Designing a nanobody against antibiotic biosynthesis monooxygenase

Target, antibiotic biosynthesis monooxygenase: MFIVHVDFDVAPQDRPHALAVLRMEVEDVRALPGCRSFAPYPDPANPSRISIVHEWETTEAFAAYAASEAFARSGEELRPLMTAPPSSRRFDATLIEDRA

Starting nanobody, numbered sequentially like the target: QVQLQESGGGLVQAGGSLRLSCAASGNIFRIYSMGWYRQAPGKEREFVAAINRKGRTEYADSVKGRFTISRDNAKNTVYLQMNSLKPEDTAVYYCASGAKKYWGQGTQVTVSS

Computed backbone of the complex, before any changes:
């Protein structure tokens, strides 16, 4: 399983708009081949911070998303709002337990 | 040249309804998300609602359940149906697209108590 954490900052007054852009893409991204989850979150302790946690079956599935028009369009809409370049942390992970 | 034109503002009593319209050029309408923003006197412009090209919608918490954004692809038009209006909804409402790259001139909504 391939896990990606994206973090970036916006001005606090722009965060609702930035989250709306991301949330409107959630269903379409989750429908992409190999997407296991895609979830944008506001940071409750930092009013400027947005985090995106997403999980992919393979690195190839993530690479296809990163090359997609949906990714490019979201980037075009979000980039003018970012106050610094986003960070992206990527993990190769094995699911140990899925406790219900 | 991109052009966004708002209409439908006016004076309404609290509890009333209005529908705002935003006509957009076809290229902008098909490519970018469309949104509504508002600015009350002395305040910063704030997000109200957005709709993307596939019809997905998002709302500010302050308007959820009262406002509905929709689109008519045949007319290249986005609507904001505003129900249960409150005096705090009084503002100039702007249509915008493309991460706020394209803006209309605004339409005044005044909600009297």
């Amino acid at each position: 399983m391939f896990i990606v954490h994206v973090d970036f900052d916006v001005a606090p007054q722009d965060r609702p708009h930035a989250l709306a852009v991301l949330r409107m893409e959630v269903e379409d991204v989750r429908a992409l081949p190999g997407c296991r989850s895609f979830a944008p979150y506001p940071d409750p302790a930092n009013p400027s911070r947005i985090s995106i946690v997403h999980e992919w079956e393979t690195t190839e599935a993530f690479a296809a998303y990163a090359a997609s028009e949906a990714f490019a369009r979201s980037g075009e809409e979000l980039r003018p709002l970012m106050t610094a370049p986003p960070s992206s942390r990527r993990f190769d992970a094995t699911l140990i337990e899925d406790r219900a | 040249q991109v052009q966004l034109q708002e209409s439908g503002g006016g004076l309404v009593q609290a509890g009333g309804s209005l529908r705002l319209s935003c006509a957009a050029s076809g290229n902008i309408f098909r490519i970018y998300s469309m949104g509504w923003y508002r600015q009350a006197p002395g305040k910063e412009r704030e997000f109200v609602a957005a709709i993307n090209r596939k019809g997905r919608t998002e709302y500010a918490d302050s308007v959820k359940g009262r406002f509905t954004i929709s689109r008519d692809n045949a007319k290249n038009t986005v609507y904001l149906q505003m129900n249960s209006l409150k005096p705090e909804d009084t503002a100039v409402y702007y249509c915008a697209s493309g991460a706020k790259k394209y803006w209309g001139q605004g339409t005044q909504v005044t909600v009297s108590s």

All structures and outcomes here are computed predictions, not laboratory measurements.

1. Q: What does Ser33Lys + Glu58Asp + Gly98Leu do to the starting nanobody? A: The combination is predicted to be beneficial. In CDR1, Ser33 hydrogen-bonds to target Glu77, whereas Lys33 lies against target Val21 and Met24 and forms salt bridges with Glu25 and Glu77. In CDR2, Asp58 gives up target Met24 but pairs with Arg23. In CDR3, Leu98 reaches target His17 and Val21, where glycine made no lasting contact. Any of these could contribute. This design becomes the template, the best so far and the basis for further substitutions.

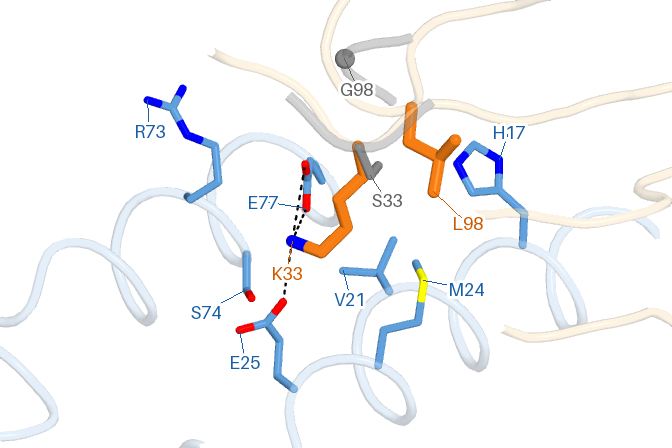
Ser33Lys and Gly98Leu near target His17, Val21, Glu25 and Glu77, with old side chains gray, new ones orange and target residues blue. Each close-up shows one of several predicted models, with close polar atoms joined by dashes; only those that persist from model to model count as bonds in the text.

2. Q: How does Arg53Ser + Ala99Asn compare with the template? A: This pair is predicted to be beneficial. Binder Arg53 sits near the like charge of target Arg73, and serine withdraws from the target, plausibly relieving repulsion. Binder Asn99 keeps alanine's contact with target Glu77 and adds Glu76. Their separate effects are unknown, and both enter the template.

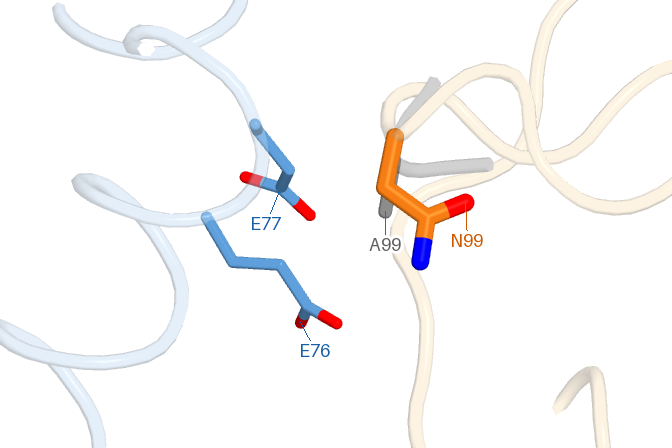
Ala99Asn beside target Glu76 and Glu77.

3. Q: What follows from Thr57Ala + Asp58Glu? A: The predicted effect is deleterious. Binder position 57 only grazes target Met24 with either residue. Glu58 gains contact with Met24 but loses the salt bridge to target Arg23, while binder Arg56 loses its own Met24 contact. The longer acid may place its charge less well.

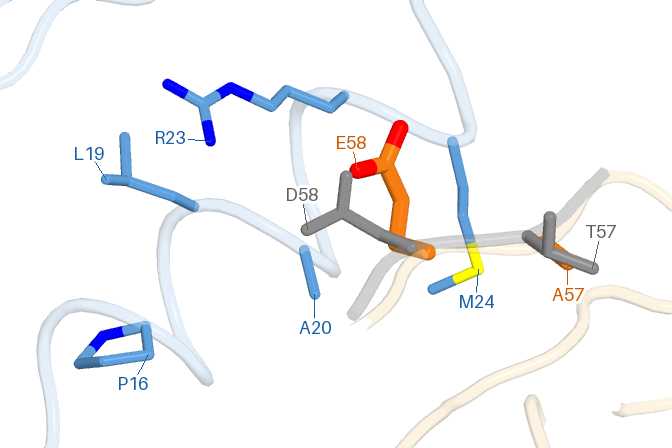
Asp58Glu and Thr57Ala near target Ala20, Arg23 and Met24.

4. Q: How does Ala50Leu + Lys100Asn fare? A: It is predicted to be strongly deleterious. Binder Ala50 touches target Met24, and leucine extends to Ala20 and Val21 too, but binder Asn52, Arg56 and Asp58 all lose contacts, suggesting crowding. Meanwhile, binder Lys100 rests against target His17 and Leu81, whereas asparagine only brushes His17. Either substitution could be responsible.

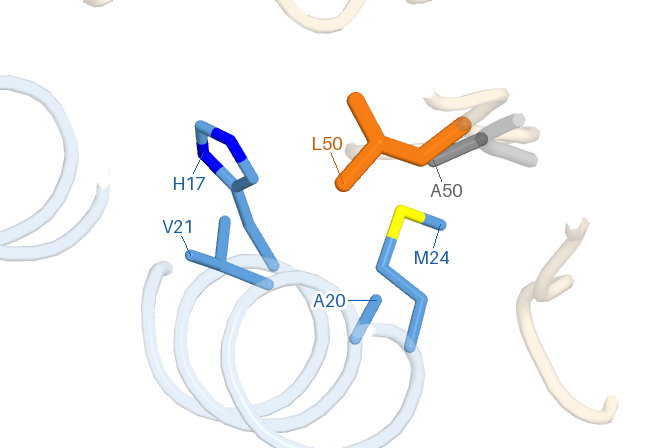
Ala50Leu near target His17, Ala20, Val21 and Met24.

5. Q: What happens with Arg56Lys? A: The substitution is predicted to be deleterious. Binder Arg56 lies along target Met24 and Glu27 and forms salt bridges with Glu27 and Asp28. Lysine keeps only the Met24 contact. Positive charge alone seems insufficient, perhaps because arginine's broad guanidinium group can span neighboring acids.

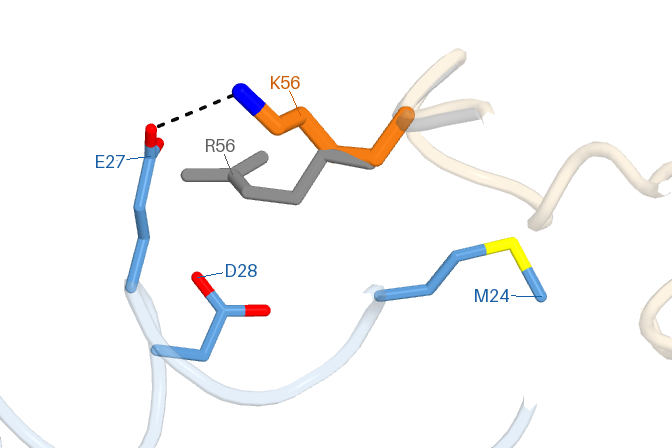
Arg56Lys beside target Met24, Glu27 and Asp28.

6. Q: What about Ile31Tyr + Lys33His + Arg56Lys? A: Together they are predicted to be strongly deleterious. The template has a backbone hydrogen bond between binder Ile31 and target Arg73, plus salt bridges from binder Lys33 and Arg56. The variant cannot be placed reliably, so its contacts are unknown. Shorter, mostly uncharged histidine may compound the cost of Arg56Lys, though the tyrosine could also matter.

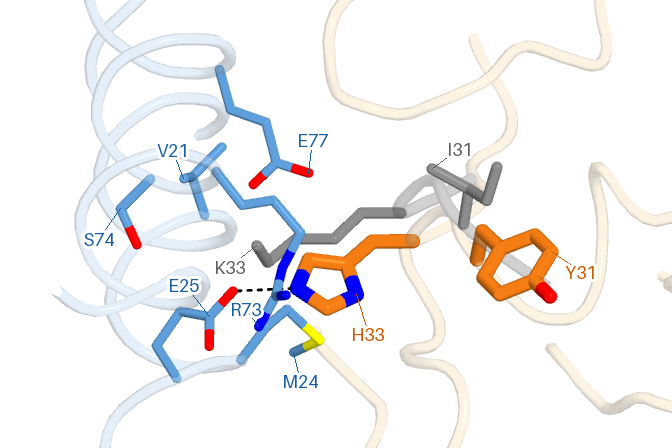
Lys33His and Ile31Tyr near target Glu25, Arg73 and Glu77.

7. Q: Where does Tyr32Gly + Lys54Gly + Thr57Ile lead? A: The prediction is strongly deleterious. In the template, binder Tyr32 and Thr57 meet the target only lightly, while Lys54 pairs with target Asp28. No dependable binding arrangement emerges for the variant. Removing that salt bridge and loosening CDR1 and CDR2 with glycines are both plausible causes.

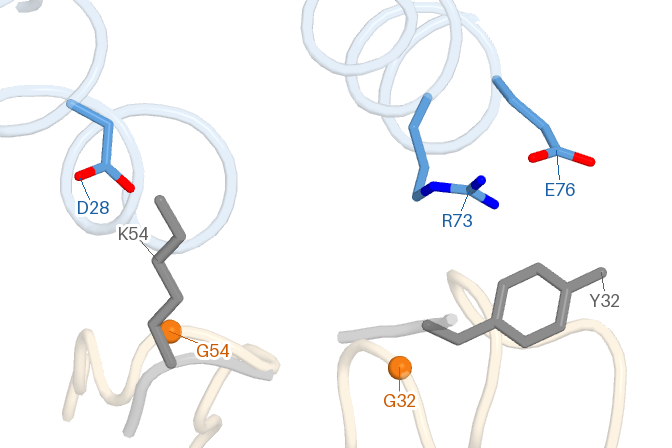
Lys54Gly and Tyr32Gly, overlaid on the template's pose, near target Asp28, Arg73 and Glu76.

8. Q: What is the effect of Lys33Thr? A: This substitution is predicted to be strongly deleterious. Threonine hydrogen-bonds to target Glu77 but gives up lysine's salt bridges and its contacts with target Val21 and Met24. Binder Glu44, Asn52 and Leu98 also lose hydrogen bonds, suggesting that the interface shifts when position 33 is shortened in this template.

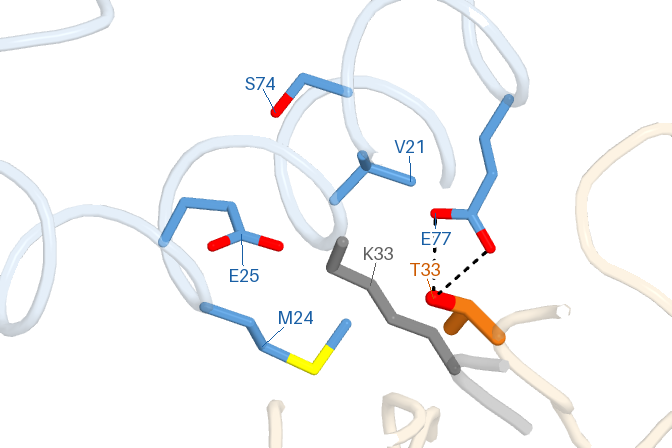
Lys33Thr near target Val21, Met24, Glu25 and Glu77.

9. Q: What does Asp58Glu do alone? A: By itself it is predicted to be deleterious. As in design 3, glutamate trades the salt bridge with target Arg23 for contact with Met24, and binder Arg56 loses touch with Met24. That earlier decline therefore need not involve Thr57Ala, and the shorter acid appears to fit this template better.

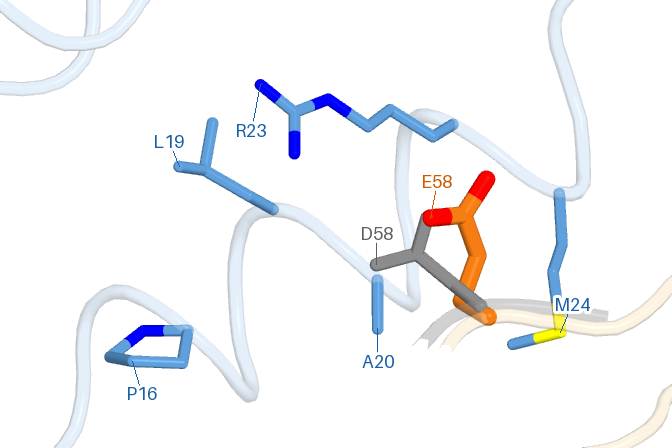
Asp58Glu near target Ala20, Arg23 and Met24.

10. Q: How does Ile31Asp + Lys101Tyr perform? A: A deleterious effect is predicted. Binder position 31 loses its backbone hydrogen bond to target Arg73, and the aspartate forms no salt bridge despite its complementary charge. In CDR3, tyrosine replaces Lys101's salt bridge to target Glu76 with no persistent contact. Binder Lys100 gains a pairing with target Asp14, apparently too little to compensate.

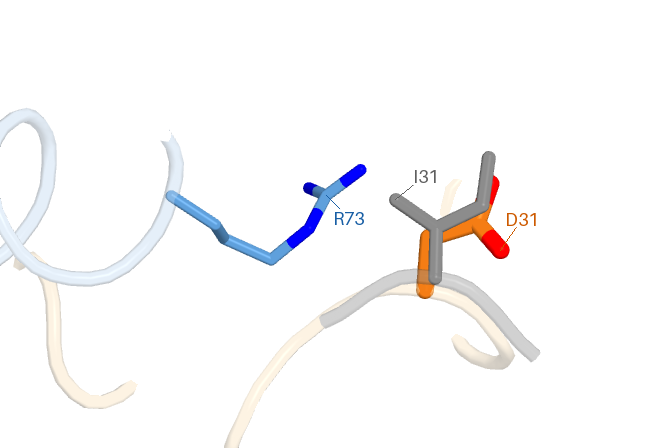
Ile31Asp beside target Arg73.

11. Q: What comes of Ile51Pro + Thr57Arg + Leu98Lys? A: The set is predicted to be strongly deleterious. Binder Ile51 and Thr57 only skim target Met24, while Leu98 contacts target His17 and Glu77. The variant's placement is too uncertain to read contacts from. Proline could distort the backbone, and the added charges might be poorly accommodated.

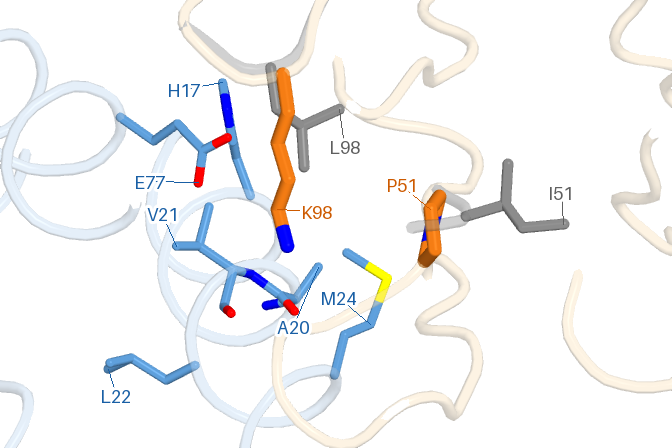
Leu98Lys and Ile51Pro, overlaid on the template's pose, near target His17, Met24 and Glu77.

12. Q: What does Leu98Phe change? A: The swap is predicted to be deleterious. Phenylalanine adds contacts with target Val21 and Met24 but lacks leucine's backbone hydrogen bond to His17. Neighboring binder Asn99 also loses its packing against target Glu76 and Glu77. The rigid ring may gain surface at the cost of displacing CDR3.

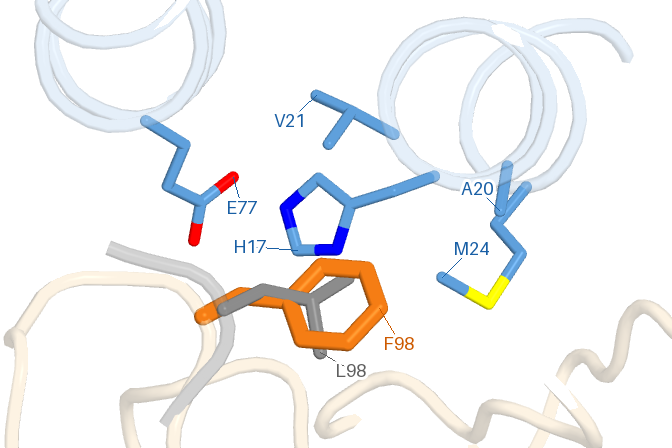
Leu98Phe among target His17, Val21, Met24 and Glu77.

13. Q: What does Ile51Pro do alone? A: It is predicted to be strongly deleterious. Binder Ile51 hardly meets target Met24, yet replacing it leaves no trustworthy complex, which could suffice to explain design 11. Proline lacks a backbone amide hydrogen and restricts the chain, so it probably disturbs the strand leading into CDR2.

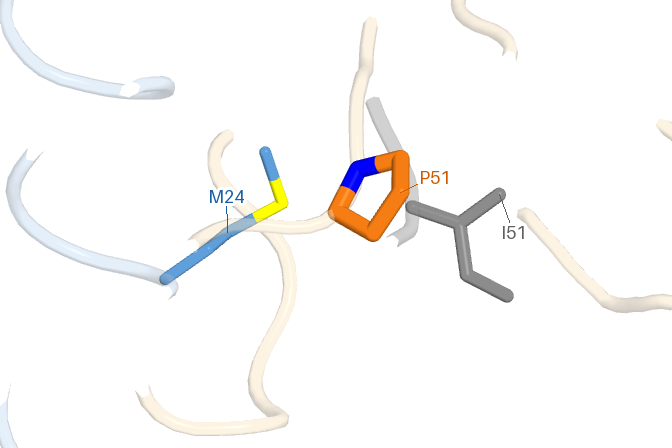
Ile51Pro, overlaid on the template's pose, near target Met24.

14. Q: How does Lys33Thr + Leu98Gly turn out? A: The pair is predicted to be roughly neutral. Thr33 again replaces salt bridges with hydrogen bonds to target Glu77. Gly98 sheds leucine's side-chain contacts but keeps the backbone hydrogen bond to target His17, which is lost in design 8. Glycine thus offsets the cost of threonine, perhaps by letting CDR3 settle differently. The template stays.

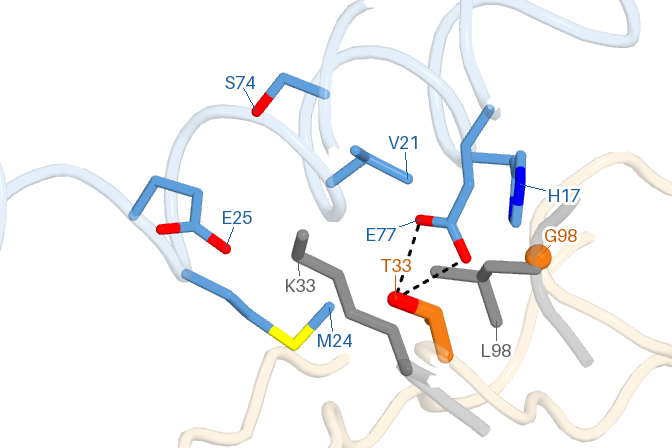
Lys33Thr and Leu98Gly near target His17, Val21, Glu25 and Glu77.

15. Q: And Lys33Ser + Asp58Glu + Leu98Gly? A: The predicted effect is about neutral. Ser33 hydrogen-bonds to target Glu77, Glu58 exchanges its pairing with target Arg23 for Met24 contact, and Gly98 retains the backbone bond to target His17. This reverses design 1, so that set's advantage seems to fade once binder Ser53 and Asn99 are present, for reasons the contacts leave unclear. The template is kept.

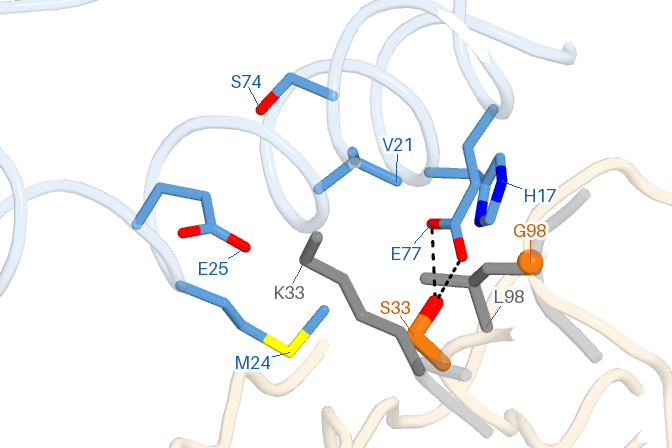
Lys33Ser and Leu98Gly near target His17, Val21, Glu25 and Glu77.

16. Q: What results from Arg56Lys + Thr57Val? A: These substitutions are predicted to be strongly deleterious. Lys56 pairs with target Glu27 but not Asp28, and Val57 loses threonine's faint contact with target Met24. Binder Asp58 also stops packing against target Arg23. The drop exceeds that of Arg56Lys alone, so valine seems to add a cost, though the contacts do not clearly show why.

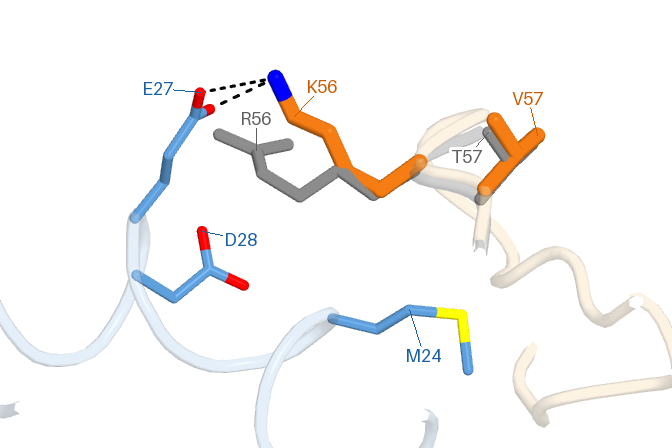
Arg56Lys and Thr57Val near target Met24, Glu27 and Asp28.

17. Q: What does Leu98Met change? A: The swap is predicted to be beneficial. Methionine preserves the backbone hydrogen bond and packing with target His17, and contacts target Val21 in place of Glu77. Its flexible, unbranched side chain may fit this nonpolar spot without the disruption seen with phenylalanine. Met98 joins the template.

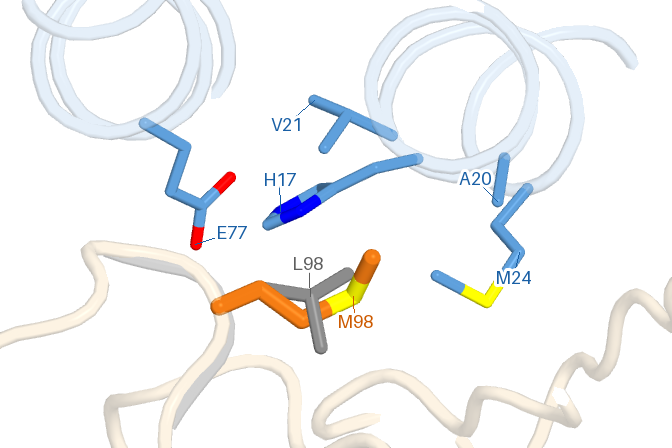
Leu98Met among target His17, Val21 and Glu77.

18. Q: How does Ile31Val + Asn52Gly compare? A: This design is predicted to be deleterious. Binder position 31 only brushes target Arg73 either way. Asn52 hydrogen-bonds to target Glu25 and the backbone of Met24, whereas glycine merely grazes Met24. Those lost bonds are the likelier cause, although neither substitution is tested alone.

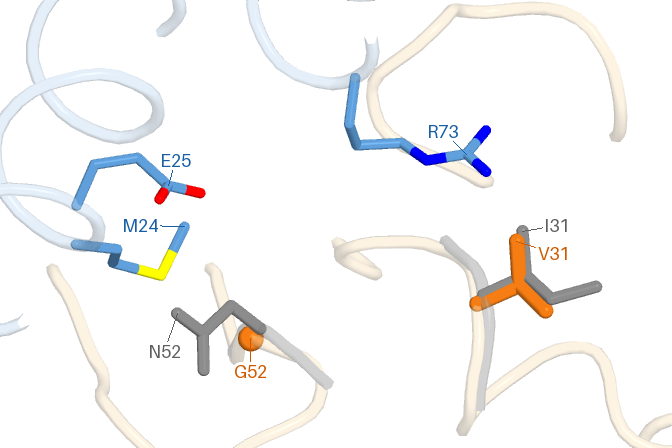
Asn52Gly and Ile31Val near target Met24, Glu25 and Arg73.

19. Q: What happens with Arg56Asn + Thr57Ile? A: The combination is predicted to be deleterious. Asn56 keeps contact with target Met24 and hydrogen-bonds to its backbone, but forfeits the salt bridges to Glu27 and Asp28. Ile57 remains as peripheral as threonine, and binder Asn99 loses its hold on target Glu76. A neutral amide seems a poor replacement for arginine beside these acids.

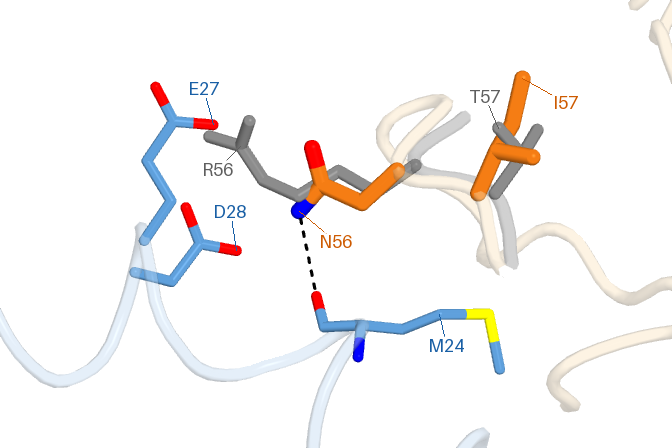
Arg56Asn and Thr57Ile near target Met24, Glu27 and Asp28.

Design 17 is the best overall, with a confidently modelled interface and a large predicted improvement over the start. It carries Ser33Lys + Arg53Ser + Glu58Asp + Gly98Met + Ala99Asn.

Final nanobody: QVQLQESGGGLVQAGGSLRLSCAASGNIFRIYKMGWYRQAPGKEREFVAAINSKGRTDYADSVKGRFTISRDNAKNTVYLQMNSLKPEDTAVYYCASMNKKYWGQGTQVTVSS

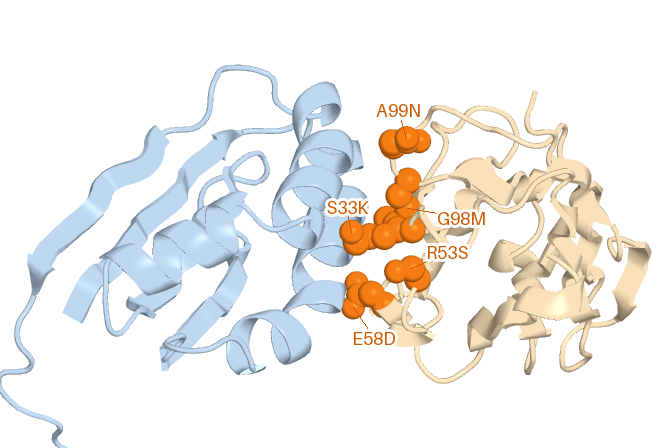
The final complex, with the target pale blue, the binder pale orange and side chains that differ from the start as orange spheres.

The predictions favor a binder that covers the target's helical patch around His17, Ala20, Val21 and Met24 and complements the surrounding charges. Binder Tyr37, Phe47, Ala50, Met98 and Lys100 cover that patch, with flexible methionine preferred to leucine or phenylalanine at 98. Around it, the favored residues are Lys33 for target Glu25 and Glu77, Lys54 for Asp28, Arg56 for Glu27 and Asp28, and the short acid Asp58 for Arg23. Binder Asn52 and Asn99 supply hydrogen bonds to target Glu25 and Glu76, respectively, although their contributions are never isolated.

The predictions argue against proline at binder position 51, lysine at 56, glutamate at 58 with the other residues unchanged, and a ring at 98. More tentatively, they disfavor bulk at 50 and positive charge at 53, near target Arg73. Binder positions 33 and 98 are best chosen together, since a small hydroxyl side chain at 33 is predicted to be tolerated with Gly98, while threonine there is costly with Leu98.